The starting design is an antibody Fv modelled against a putative endonuclease from Thorsellia anophelis.

Target: MIIINDSTSNPITNTDWCLYMIEDRYESIYTGITNNLTKRFLAHQKGKGAKALRGKSPLRIVYVLTELTHKKAAQLEYKIKQLPRAQKLKIILGEFNPLELI

Starting design: VH: EVQLVESGGGLVQPGGSLRLSCAASGFTFKFYIMHWVRQAPGKGLEWVAKIFNAVGTTYYADSVKGRFTISADTSKNTAYLQMNSLRAEDTAVYYCSRTEIKESLHGMAYWGQGTLVTVSS VL: DIQMTQSPSSLSASVGDRVTITCRASQDTPISVAWYQQKPGKAPKLLIYSTTNLQSGVPSRFSGSRSGTDFTLTISSLQPEDFATYYCQQELLWLPGTFGQGTKVEIK

Folding the sequences together gives this model.
């Protein structure tokens, strides 16, 4: 997890998106995108985010990729959600660059 | 250019407190993971704490839990380590470092010069 | 916490030798490992990240690999400037960033 860049000198929304992965208490991996990870993760933790994560605390962020346009974030989310867990783990471990999927 | 500059080290008595600072420049501080790593004289590296600045999540080594607090002030591009209830075994050079997380997880590619903390009567 | 046990604690080798340093994780859980070089009086320098990836600016004689819970740093042909102490580190974001104990490499 972690929004990598929010340039204070150039508030351009075009690349403000990130892709993130959350592991729940059952060790399932949730993939999402957002342009405000701080608010989105807080919502997930409070049970006001994705239905798939409700009741599955504790939650932890296990992956973040930032500096994405909304379009690229959505493309990555779509591709990554289709991957088996083993391939998601390769991304999380840094063994595979997810940008190669798009 | 990425720079990390530690400050706040010094001599302190056992049981005392000290606050270390890590002033960062050359990158957007808010969205990086900052670490403190220490090295006692003649010993190896010991990871102490990290903070995910964007969400405020913190992690600590067992040896410092309950005594040390990592924090960050994004308006000042500065990470802090508040050290309380200091012990002789906390004597070390304290480094701050930054994890690179763009495109993949990278280790700690950027390190400060270190600041010496001596805990002695 | 996952403990990282390095071996050997020290070694002596000649210029041109192949040097191998091993770091074993205490749990059979997928992790990612970084390797660092540290010279006296200096901050550590990142060599390998994500188990096998060479950091920019690091000579290609350094490489990283994994077999199960054993992670290996290899220096294919030791050079005089490689005299240093080497550390492995578990680098997963949600876990403590535990270092191994270090391996001191001395040039004969």
């Amino acid at each position: 997890m972690i929004i990598i860049n929010d340039s204070t000198s150039n508030p351009i929304t075009n690349t403000d998106w990130c892709l993130y992965m959350i592991e729940d208490r059952y060790e399932s991996i949730y993939t999402g995108i957002t342009n405000n990870l701080t608010k989105r993760f807080l919502a997930h933790q409070k049970g006001k985010g994705a239905k798939a994560l409700r009741g599955k605390s504790p939650l932890r962020i296990v992956y973040v990729l930032t500096e994405l346009t909304h379009k690229k974030a959505a493309q990555l989310e779509y591709k990554i959600k289709q991957l088996p867990r083993a391939q998601k783990l390769k991304i999380i471990l840094g063994e595979f660059n997810p940008l190669e999927l798009i | 250019e990425v720079q990390l500059v530690e400050s706040g080290g010094g001599l302190v008595q056992p049981g005392g407190s000290l606050r270390l600072s890590c002033a960062a420049s050359g990158f957007t501080f808010k969205f990086y993971i900052m670490h403190w790593v220490r090295q006692a004289p003649g010993k190896g590296l010991e990871w102490v704490a990290k903070i995910f600045n964007a969400v405020g999540t913190t992690y600590y080594a067992d040896s410092v839990k309950g005594r040390f607090t990592i924090s960050a002030d994004t308006s000042k591009n500065t990470a802090y380590l508040q050290m309380n209830s200091l012990r002789a075994e906390d004597t070390a050079v304290y480094y701050c470092s930054r994890t690179e997380i763009k495109e993949s997880l990278h280790g700690m590619a950027y390190w400060g010069q270190g600041t010496l903390v001596t805990v002695s009567s | 916490d996952i403990q990282m046990t390095q071996s050997p604690s020290s070694l002596s080798a000649s210029v041109g030798d192949r040097v191998t340093i091993t770091c074993r994780a205490s749990q059979d859980t997928p992790i990612s490992v970084a390797w660092y070089q540290q010279k006296p009086g200096k901050a550590p320098k990142l060599l390998i990240y994500s188990t096998t990836n060479l950091q920019s600016g690091v000579p290609s004689r350094f490489s990283g690999s994994r077999s199960g819970t054993d992670f290996t740093l290899t220096i294919s042909s030791l050079q005089p400037e490689d005299f240093a102490t080497y550390y492995c580190q578990q680098e997963l974001l949600w876990l403590p960033g535990t270092f191994g104990q270090g391996t001191k490499v001395e040039i004969k």

Numbering is sequential along each chain. Heavy-chain CDR-H2 sits against target Thr38 and Phe41, while the light-chain loops cover target Val62, Ile92, Leu93 and Gly94. All structures here are computed, so every effect on binding is a prediction rather than a measurement. Each variant is compared with the parent, the best design so far.

## Variant 1

What does heavy-chain Leu105→Phe + light-chain Leu93→Val do, when the first leucine has no steady contact and the second grazes target Val62?

Result: Predicted binding is reduced. No reliable pose emerges to explain why.

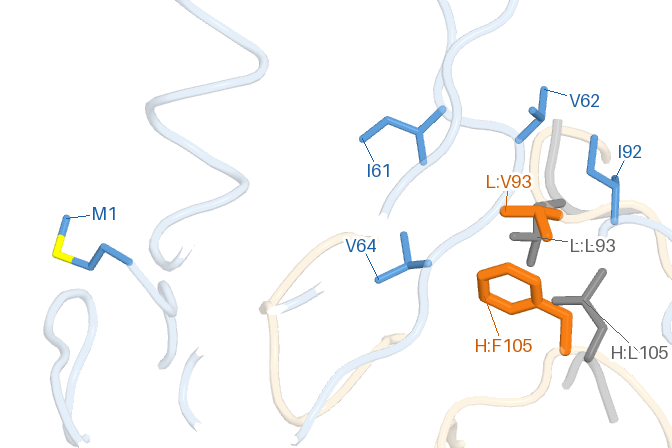
Heavy-chain Leu105→Phe + light-chain Leu93→Val near target Val62 and Val64, with old side chains gray, new ones orange and target residues blue. Throughout, dashed lines are the polar contacts of just the one model drawn; the text counts only contacts that most of the models share.

## Variant 2

Light-chain Pro30, in CDR-L1, brushes target Leu93. How does Pro30→Tyr fare?

Result: It comes out behind in the prediction, and the tyrosine's placement is uncertain.

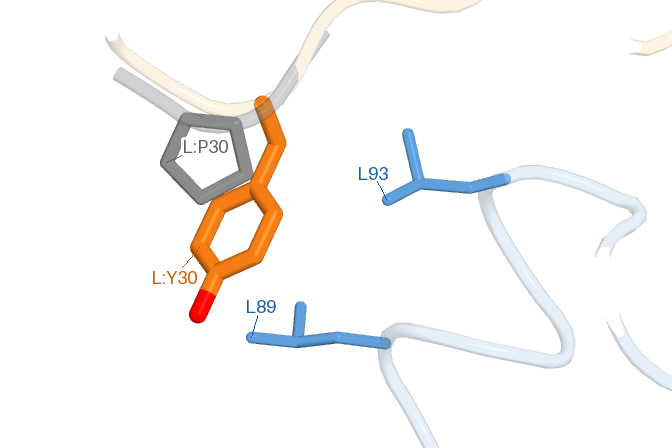
Light-chain Pro30→Tyr near target Leu89 and Leu93.

## Variant 3

Heavy-chain Phe31, in CDR-H1, has no consistent target contact. What follows from Phe31→Ile?

Result: Predicted binding is improved, and this becomes the parent. Ile31 packs against target Thr66, suggesting that the smaller, branched side chain settles more readily here.

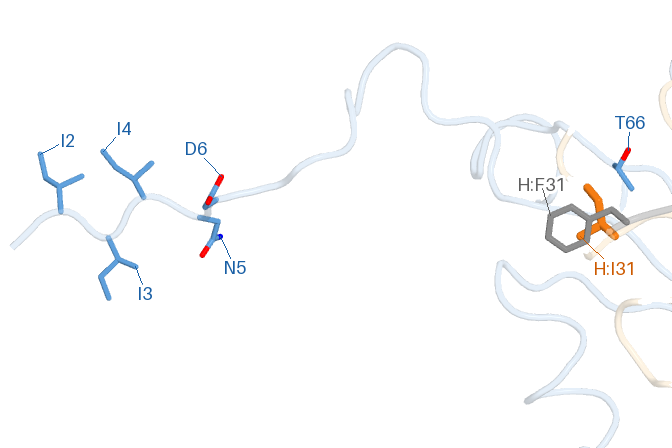
Heavy-chain Phe31→Ile near target Asp6 and Thr66.

## Variant 4

Light-chain Pro30 now rests against target Leu93. What does Pro30→Tyr do in this parent?

Result: The predicted loss is large. Tyr30 lies against target Leu89 instead, and heavy-chain Val55 gains target Leu37. These contacts apparently cannot replace proline's packing or rigidity.

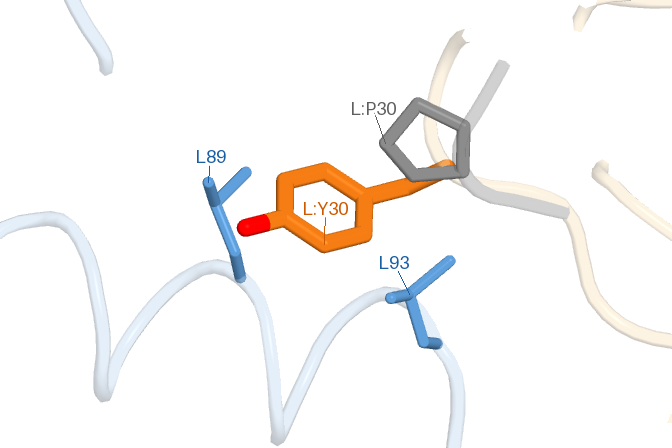
Light-chain Pro30→Tyr beside target Leu89 and Leu93.

## Variant 5

Heavy-chain Ala54, in CDR-H2, packs against target Leu37 and hydrogen-bonds through its backbone to target Thr38. What about Ala54→Tyr?

Result: It is predicted to impair binding severely. The pose is unresolved, but the ring may be too bulky.

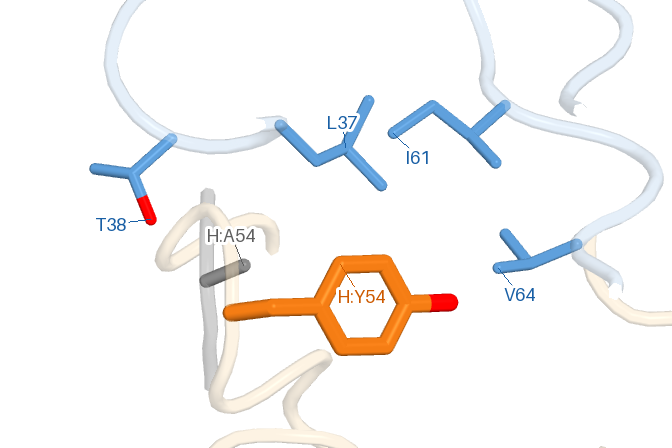
Heavy-chain Ala54→Tyr near target Leu37 and Thr38.

## Variant 6

Light-chain Ser32 touches target Leu93 and hydrogen-bonds to its backbone, while light-chain Ser50 meets target Gly94. How does Ser32→Asn + Ser50→Gly fare?

Result: The predicted effect is strongly negative. Without a dependable pose, the cause stays open.

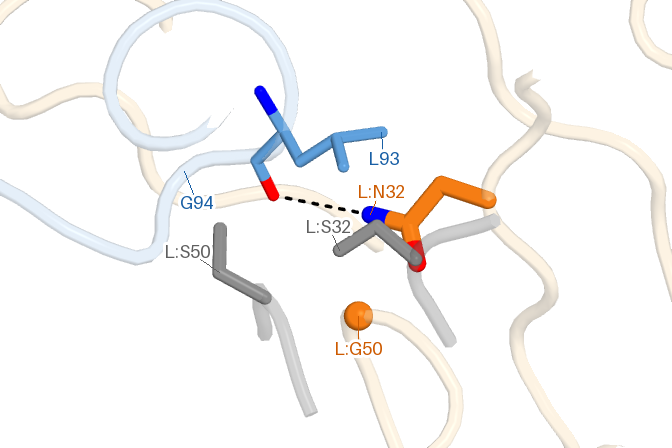
Light-chain Ser32→Asn + Ser50→Gly near target Leu93 and Gly94.

## Variant 7

What does heavy-chain Lys30→Tyr + heavy-chain Ala54→Asn + light-chain Leu92→Ala do? The lysine grazes target Thr38, the alanine holds target Leu37 and Thr38, and the leucine covers target Leu93.

Result: Predicted binding is greatly reduced. The pose is uncertain, and no mutation can be blamed alone.

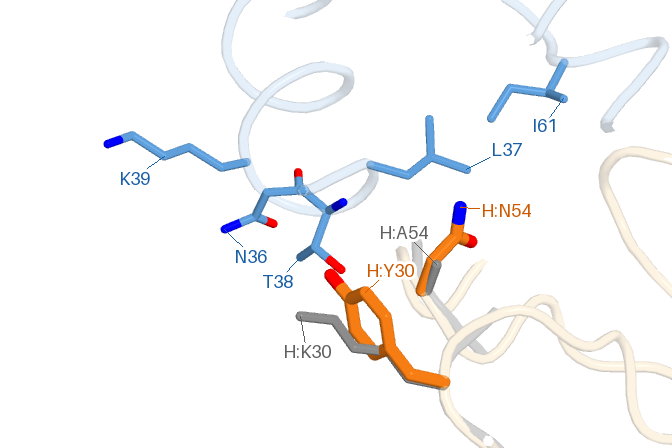
Heavy-chain Lys30→Tyr + Ala54→Asn, overlaid on the parent's pose, near target Leu37 and Thr38.

## Variant 8

Consider heavy-chain Ala54→Ile + heavy-chain Glu103→Leu + light-chain Ser32→Gly. The alanine holds target Leu37 and Thr38, the glutamate skims target Leu65 and Asn97, and the serine bonds to target Leu93. What happens?

Result: The variant falls far behind in the prediction. Ile54 keeps alanine's contacts and Leu103 packs against target Leu65, but the pose shifts. Target Leu93 loses the serine's hydrogen bond and packing from light-chain Leu92, plausibly contributing.

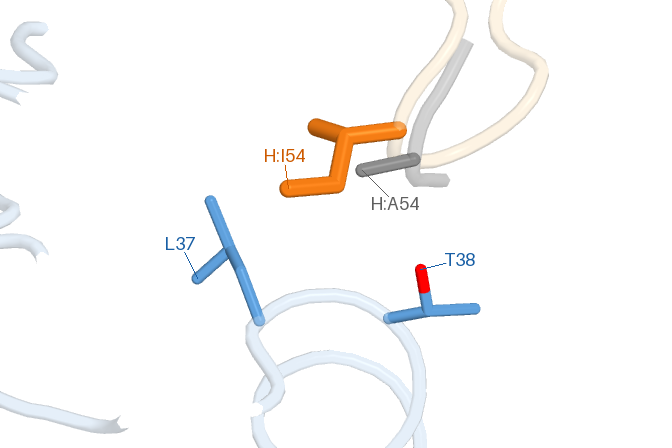
Heavy-chain Ala54→Ile near target Leu37 and Thr38.

## Variant 9

What about heavy-chain Val55→Met + heavy-chain Glu103→Trp + light-chain Ser32→Met? The valine contacts target Phe41 and Ile61, the glutamate skims target Leu65 and Asn97, and the serine bonds to target Leu93.

Result: A large predicted loss follows, with no trustworthy pose. Every replacement is bigger, so crowding is possible.

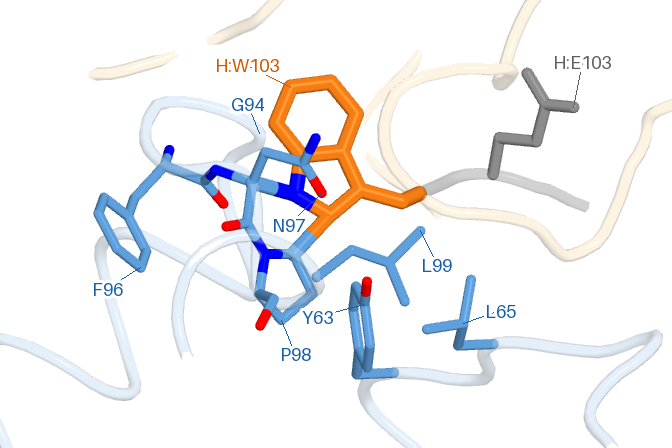
Heavy-chain Glu103→Trp near target Leu65 and Asn97.

## Variant 10

Heavy-chain Phe52 lies against target Leu37, Ile61 and Val64, and heavy-chain Ala54 holds target Leu37 and Thr38. How does Phe52→Glu + Ala54→Thr fare?

Result: Predicted binding is sharply reduced. Glu52 finds no steady partner, Thr54 keeps only the backbone bond, and heavy-chain Val55 loses target Ile61. A charge probably suits this hydrophobic patch poorly.

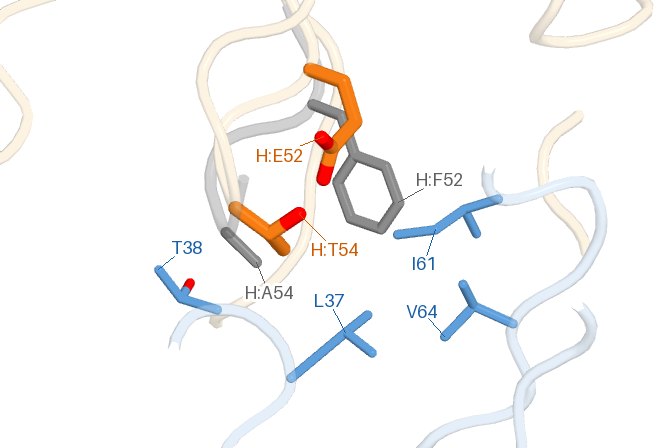
Heavy-chain Phe52→Glu + Ala54→Thr near target Leu37, Thr38, Ile61 and Val64.

## Variant 11

Light-chain Thr29, in CDR-L1, lacks a stable target contact. What does Thr29→Lys do?

Result: The predicted effect is positive, and the mutation is kept. Lys29 also lacks a steady partner, so its contacts do not explain this, although heavy-chain Ile31 gains target Leu37.

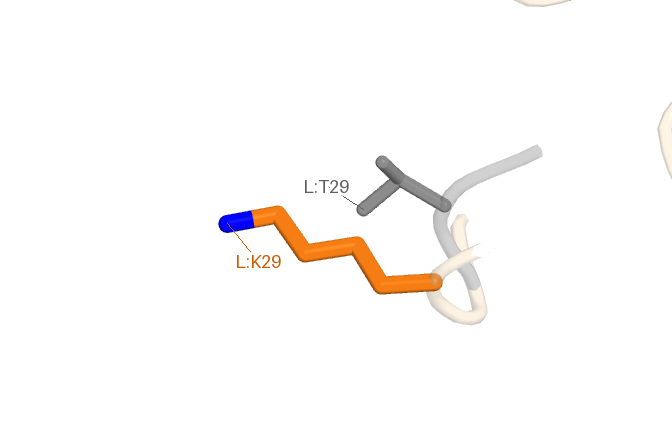
Light-chain Thr29→Lys, with no target residue close enough to draw.

## Variant 12

What follows from heavy-chain Ala54→Val + heavy-chain Leu105→Tyr + light-chain Ser50→Gly? The alanine holds target Leu37 and Thr38, while the leucine brushes target Gly94 and the serine packs against it.

Result: This is predicted to impair binding. Val54 adds packing against target Thr38, but Tyr105 finds no steady contact, Gly50 only grazes target Leu93 and Gly94, and heavy-chain Ile31 loses target Leu37. The lost packing may outweigh the new.

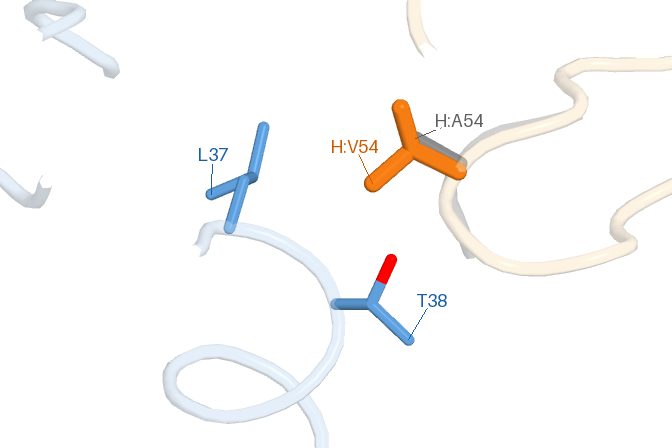
Heavy-chain Ala54→Val near target Leu37 and Thr38.

## Variant 13

Heavy-chain Leu105, in CDR-H3, brushes target Gly94, and light-chain Pro30 rests on target Leu93. How does Leu105→Pro + Pro30→Tyr fare?

Result: The pair comes out ahead in the prediction and is carried forward. Pro105 covers target Leu93 and Gly94. Tyr30 hydrogen-bonds to target Glu23 and Arg85 and meets target Leu89. CDR-H3 gains hydrogen bonds to target Val64 and Thr66, though some packing on target Val62 and Val64 disappears.

Since the tyrosine alone brings predicted losses, the new proline may compensate by taking over target Leu93 and shaping CDR-H3.

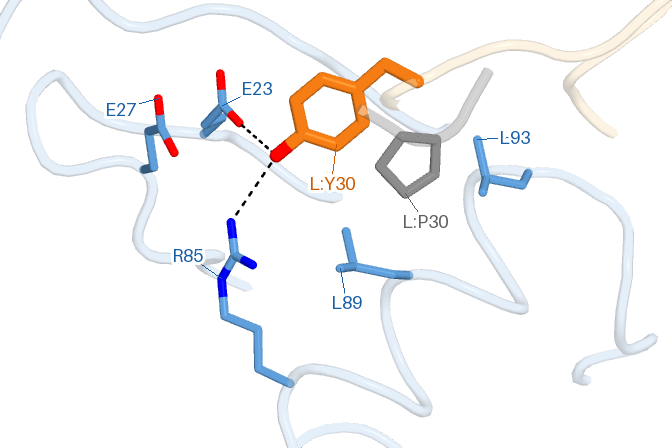
Light-chain Pro30→Tyr near target Glu23, Arg85 and Leu89.

## Variant 14

What does heavy-chain Phe29→Gly + Ile31→Tyr + Glu103→Gly do? The phenylalanine contacts target Glu67, the isoleucine target Leu37 and Thr66, and the glutamate target Leu65.

Result: A predicted gain makes this the parent. Gly29 has no steady contact, but Tyr31 packs against target Leu37 and hydrogen-bonds to its backbone, and Gly103 pairs backbone to backbone with target Val64. Heavy-chain Lys30 bonds to target Asn35's backbone, while heavy-chain Lys102 releases target Thr66 and Glu67. The new backbone bonds may be responsible, though no mutation is isolated.

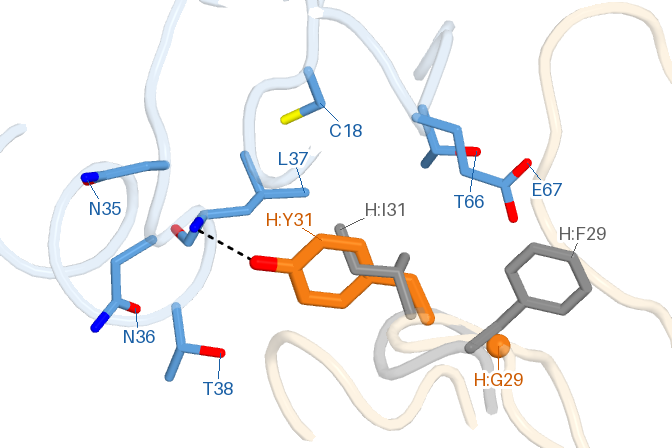
Heavy-chain Phe29→Gly + Ile31→Tyr near target Asn35, Leu37 and Glu67.

## Variant 15

Consider heavy-chain Ala54→Asp + heavy-chain Pro105→Val + light-chain Tyr30→Met. The alanine holds target Leu37 and Thr38, the proline target Leu93, and the tyrosine target Glu23, Arg85 and Leu89. What happens?

Result: The predicted effect is strongly negative. Asp54 adds hydrogen bonds to target Thr38, Val105 merely grazes target Val64, and Met30 contacts target Leu89 and Ile92 without tyrosine's hydrogen bonds. Heavy-chain Gly103 switches its bond from target Val64 to Thr66. The surrendered contacts probably matter more than those gained.

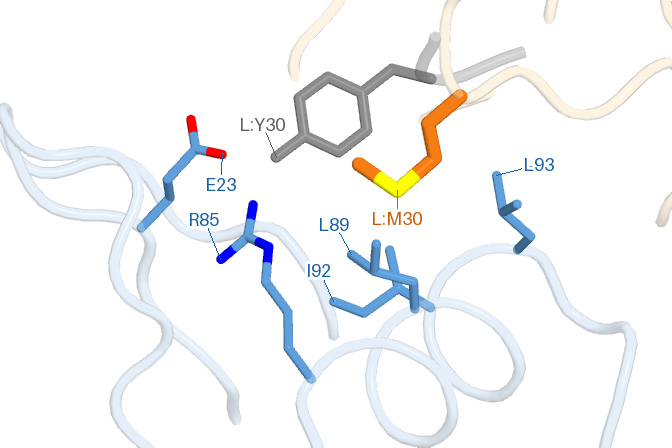
Light-chain Tyr30→Met near target Glu23, Arg85, Leu89 and Ile92.

## Variant 16

Heavy-chain Ser104 lightly touches target Tyr63 and Gly94. What about Ser104→Gly?

Result: Predicted binding is essentially unchanged, and the parent stays. Gly104 skims those residues plus target Ile91 and Ile92, suggesting the hydroxyl contributes little.

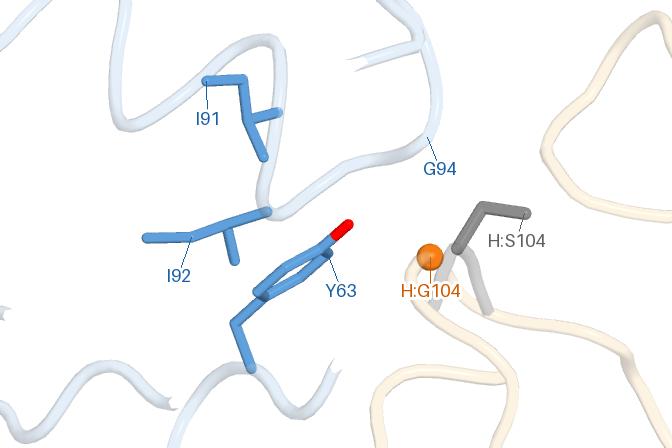
Heavy-chain Ser104→Gly near target Tyr63, Ile91, Ile92 and Gly94.

## Variant 17

Heavy-chain Val55 sits against target Phe41. How does Val55→Pro fare?

Result: It comes out about level in the prediction and is not kept. Pro55 contacts target Phe41 and Leu42, while heavy-chain Ala54 trades its hydrogen bond to target Thr38 for packing. These changes may cancel.

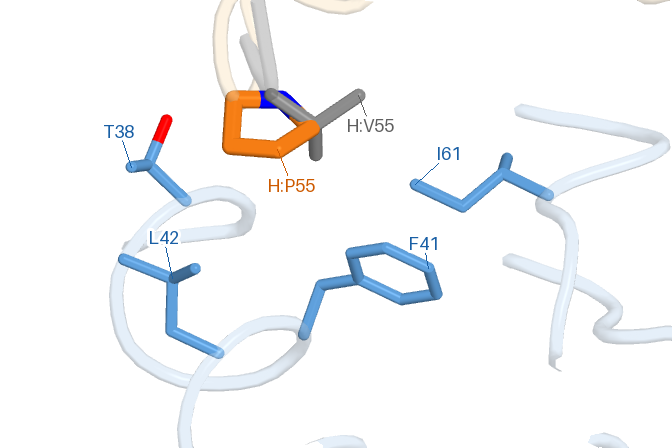
Heavy-chain Val55→Pro near target Thr38, Phe41 and Leu42.

## Variant 18

What does heavy-chain Phe52→Trp + light-chain Lys29→Arg + light-chain Ser32→Thr do? The phenylalanine meets target Ile61, the lysine now salt-bridges target Glu27, and the serine grazes target Leu93.

Result: Predicted binding is reduced. Trp52 adds target Val64, Thr32 and light-chain Tyr30 pack against target Leu93, and Arg29 adds a salt bridge to target Glu23 but approaches the like-charged target Arg85. Tyr30 loses its bond to that arginine, and heavy-chain Pro105 and light-chain Leu92 lose target Leu93. Repulsion and displaced packing are plausible causes.

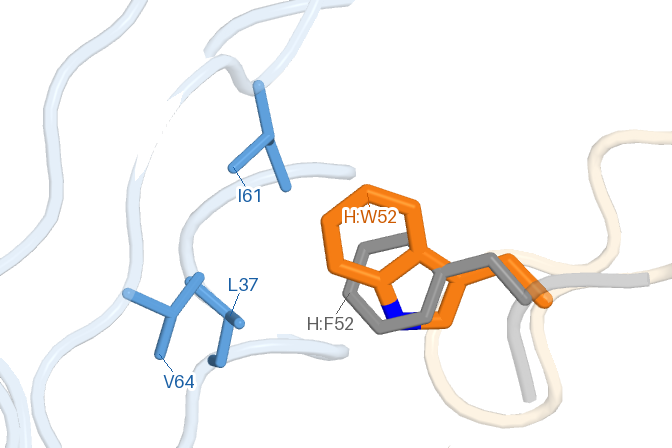
Heavy-chain Phe52→Trp near target Leu37, Ile61 and Val64.

## What the target wants

Variant 14 is the best design, far ahead of the start in the prediction. It carries heavy-chain Phe29→Gly + Phe31→Tyr + Glu103→Gly + Leu105→Pro and light-chain Thr29→Lys + Pro30→Tyr.

Final design: VH: EVQLVESGGGLVQPGGSLRLSCAASGFTGKYYIMHWVRQAPGKGLEWVAKIFNAVGTTYYADSVKGRFTISADTSKNTAYLQMNSLRAEDTAVYYCSRTEIKGSPHGMAYWGQGTLVTVSS VL: DIQMTQSPSSLSASVGDRVTITCRASQDKYISVAWYQQKPGKAPKLLIYSTTNLQSGVPSRFSGSRSGTDFTLTISSLQPEDFATYYCQQELLWLPGTFGQGTKVEIK

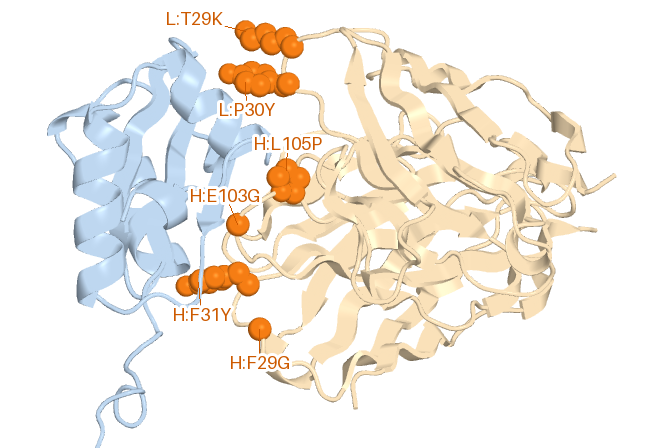
The final complex, with the target pale blue, the binder pale orange and side chains differing from the start as orange spheres.

The predictions favor hydrophobic packing edged with hydrogen bonds. On the heavy chain, aromatic Tyr31 and Phe52, small Ala54 and compact Val55 cover target Leu37, Phe41 and Ile61. Heavy-chain Ile101 and Gly103 offer backbone bonds to target Thr66 and Val64.

Heavy-chain Pro105 and light-chain Leu92 supply nonpolar cover for target Leu93. Light-chain Ser50 meets target Gly94, and light-chain Trp94 spans target Arg60, Val62 and Ile92. At the charged edge, light-chain Lys29 pairs with target Glu27, and light-chain Tyr30 bonds to target Glu23 and Arg85, though it is favored only alongside heavy-chain Pro105.

The predictions disfavor enlarging heavy-chain Ala54, putting a charge at heavy-chain position 52, replacing light-chain Ser32 or Ser50, and uncovering target Leu93. Most of these cautions rest on combined mutations, so individual blame remains uncertain.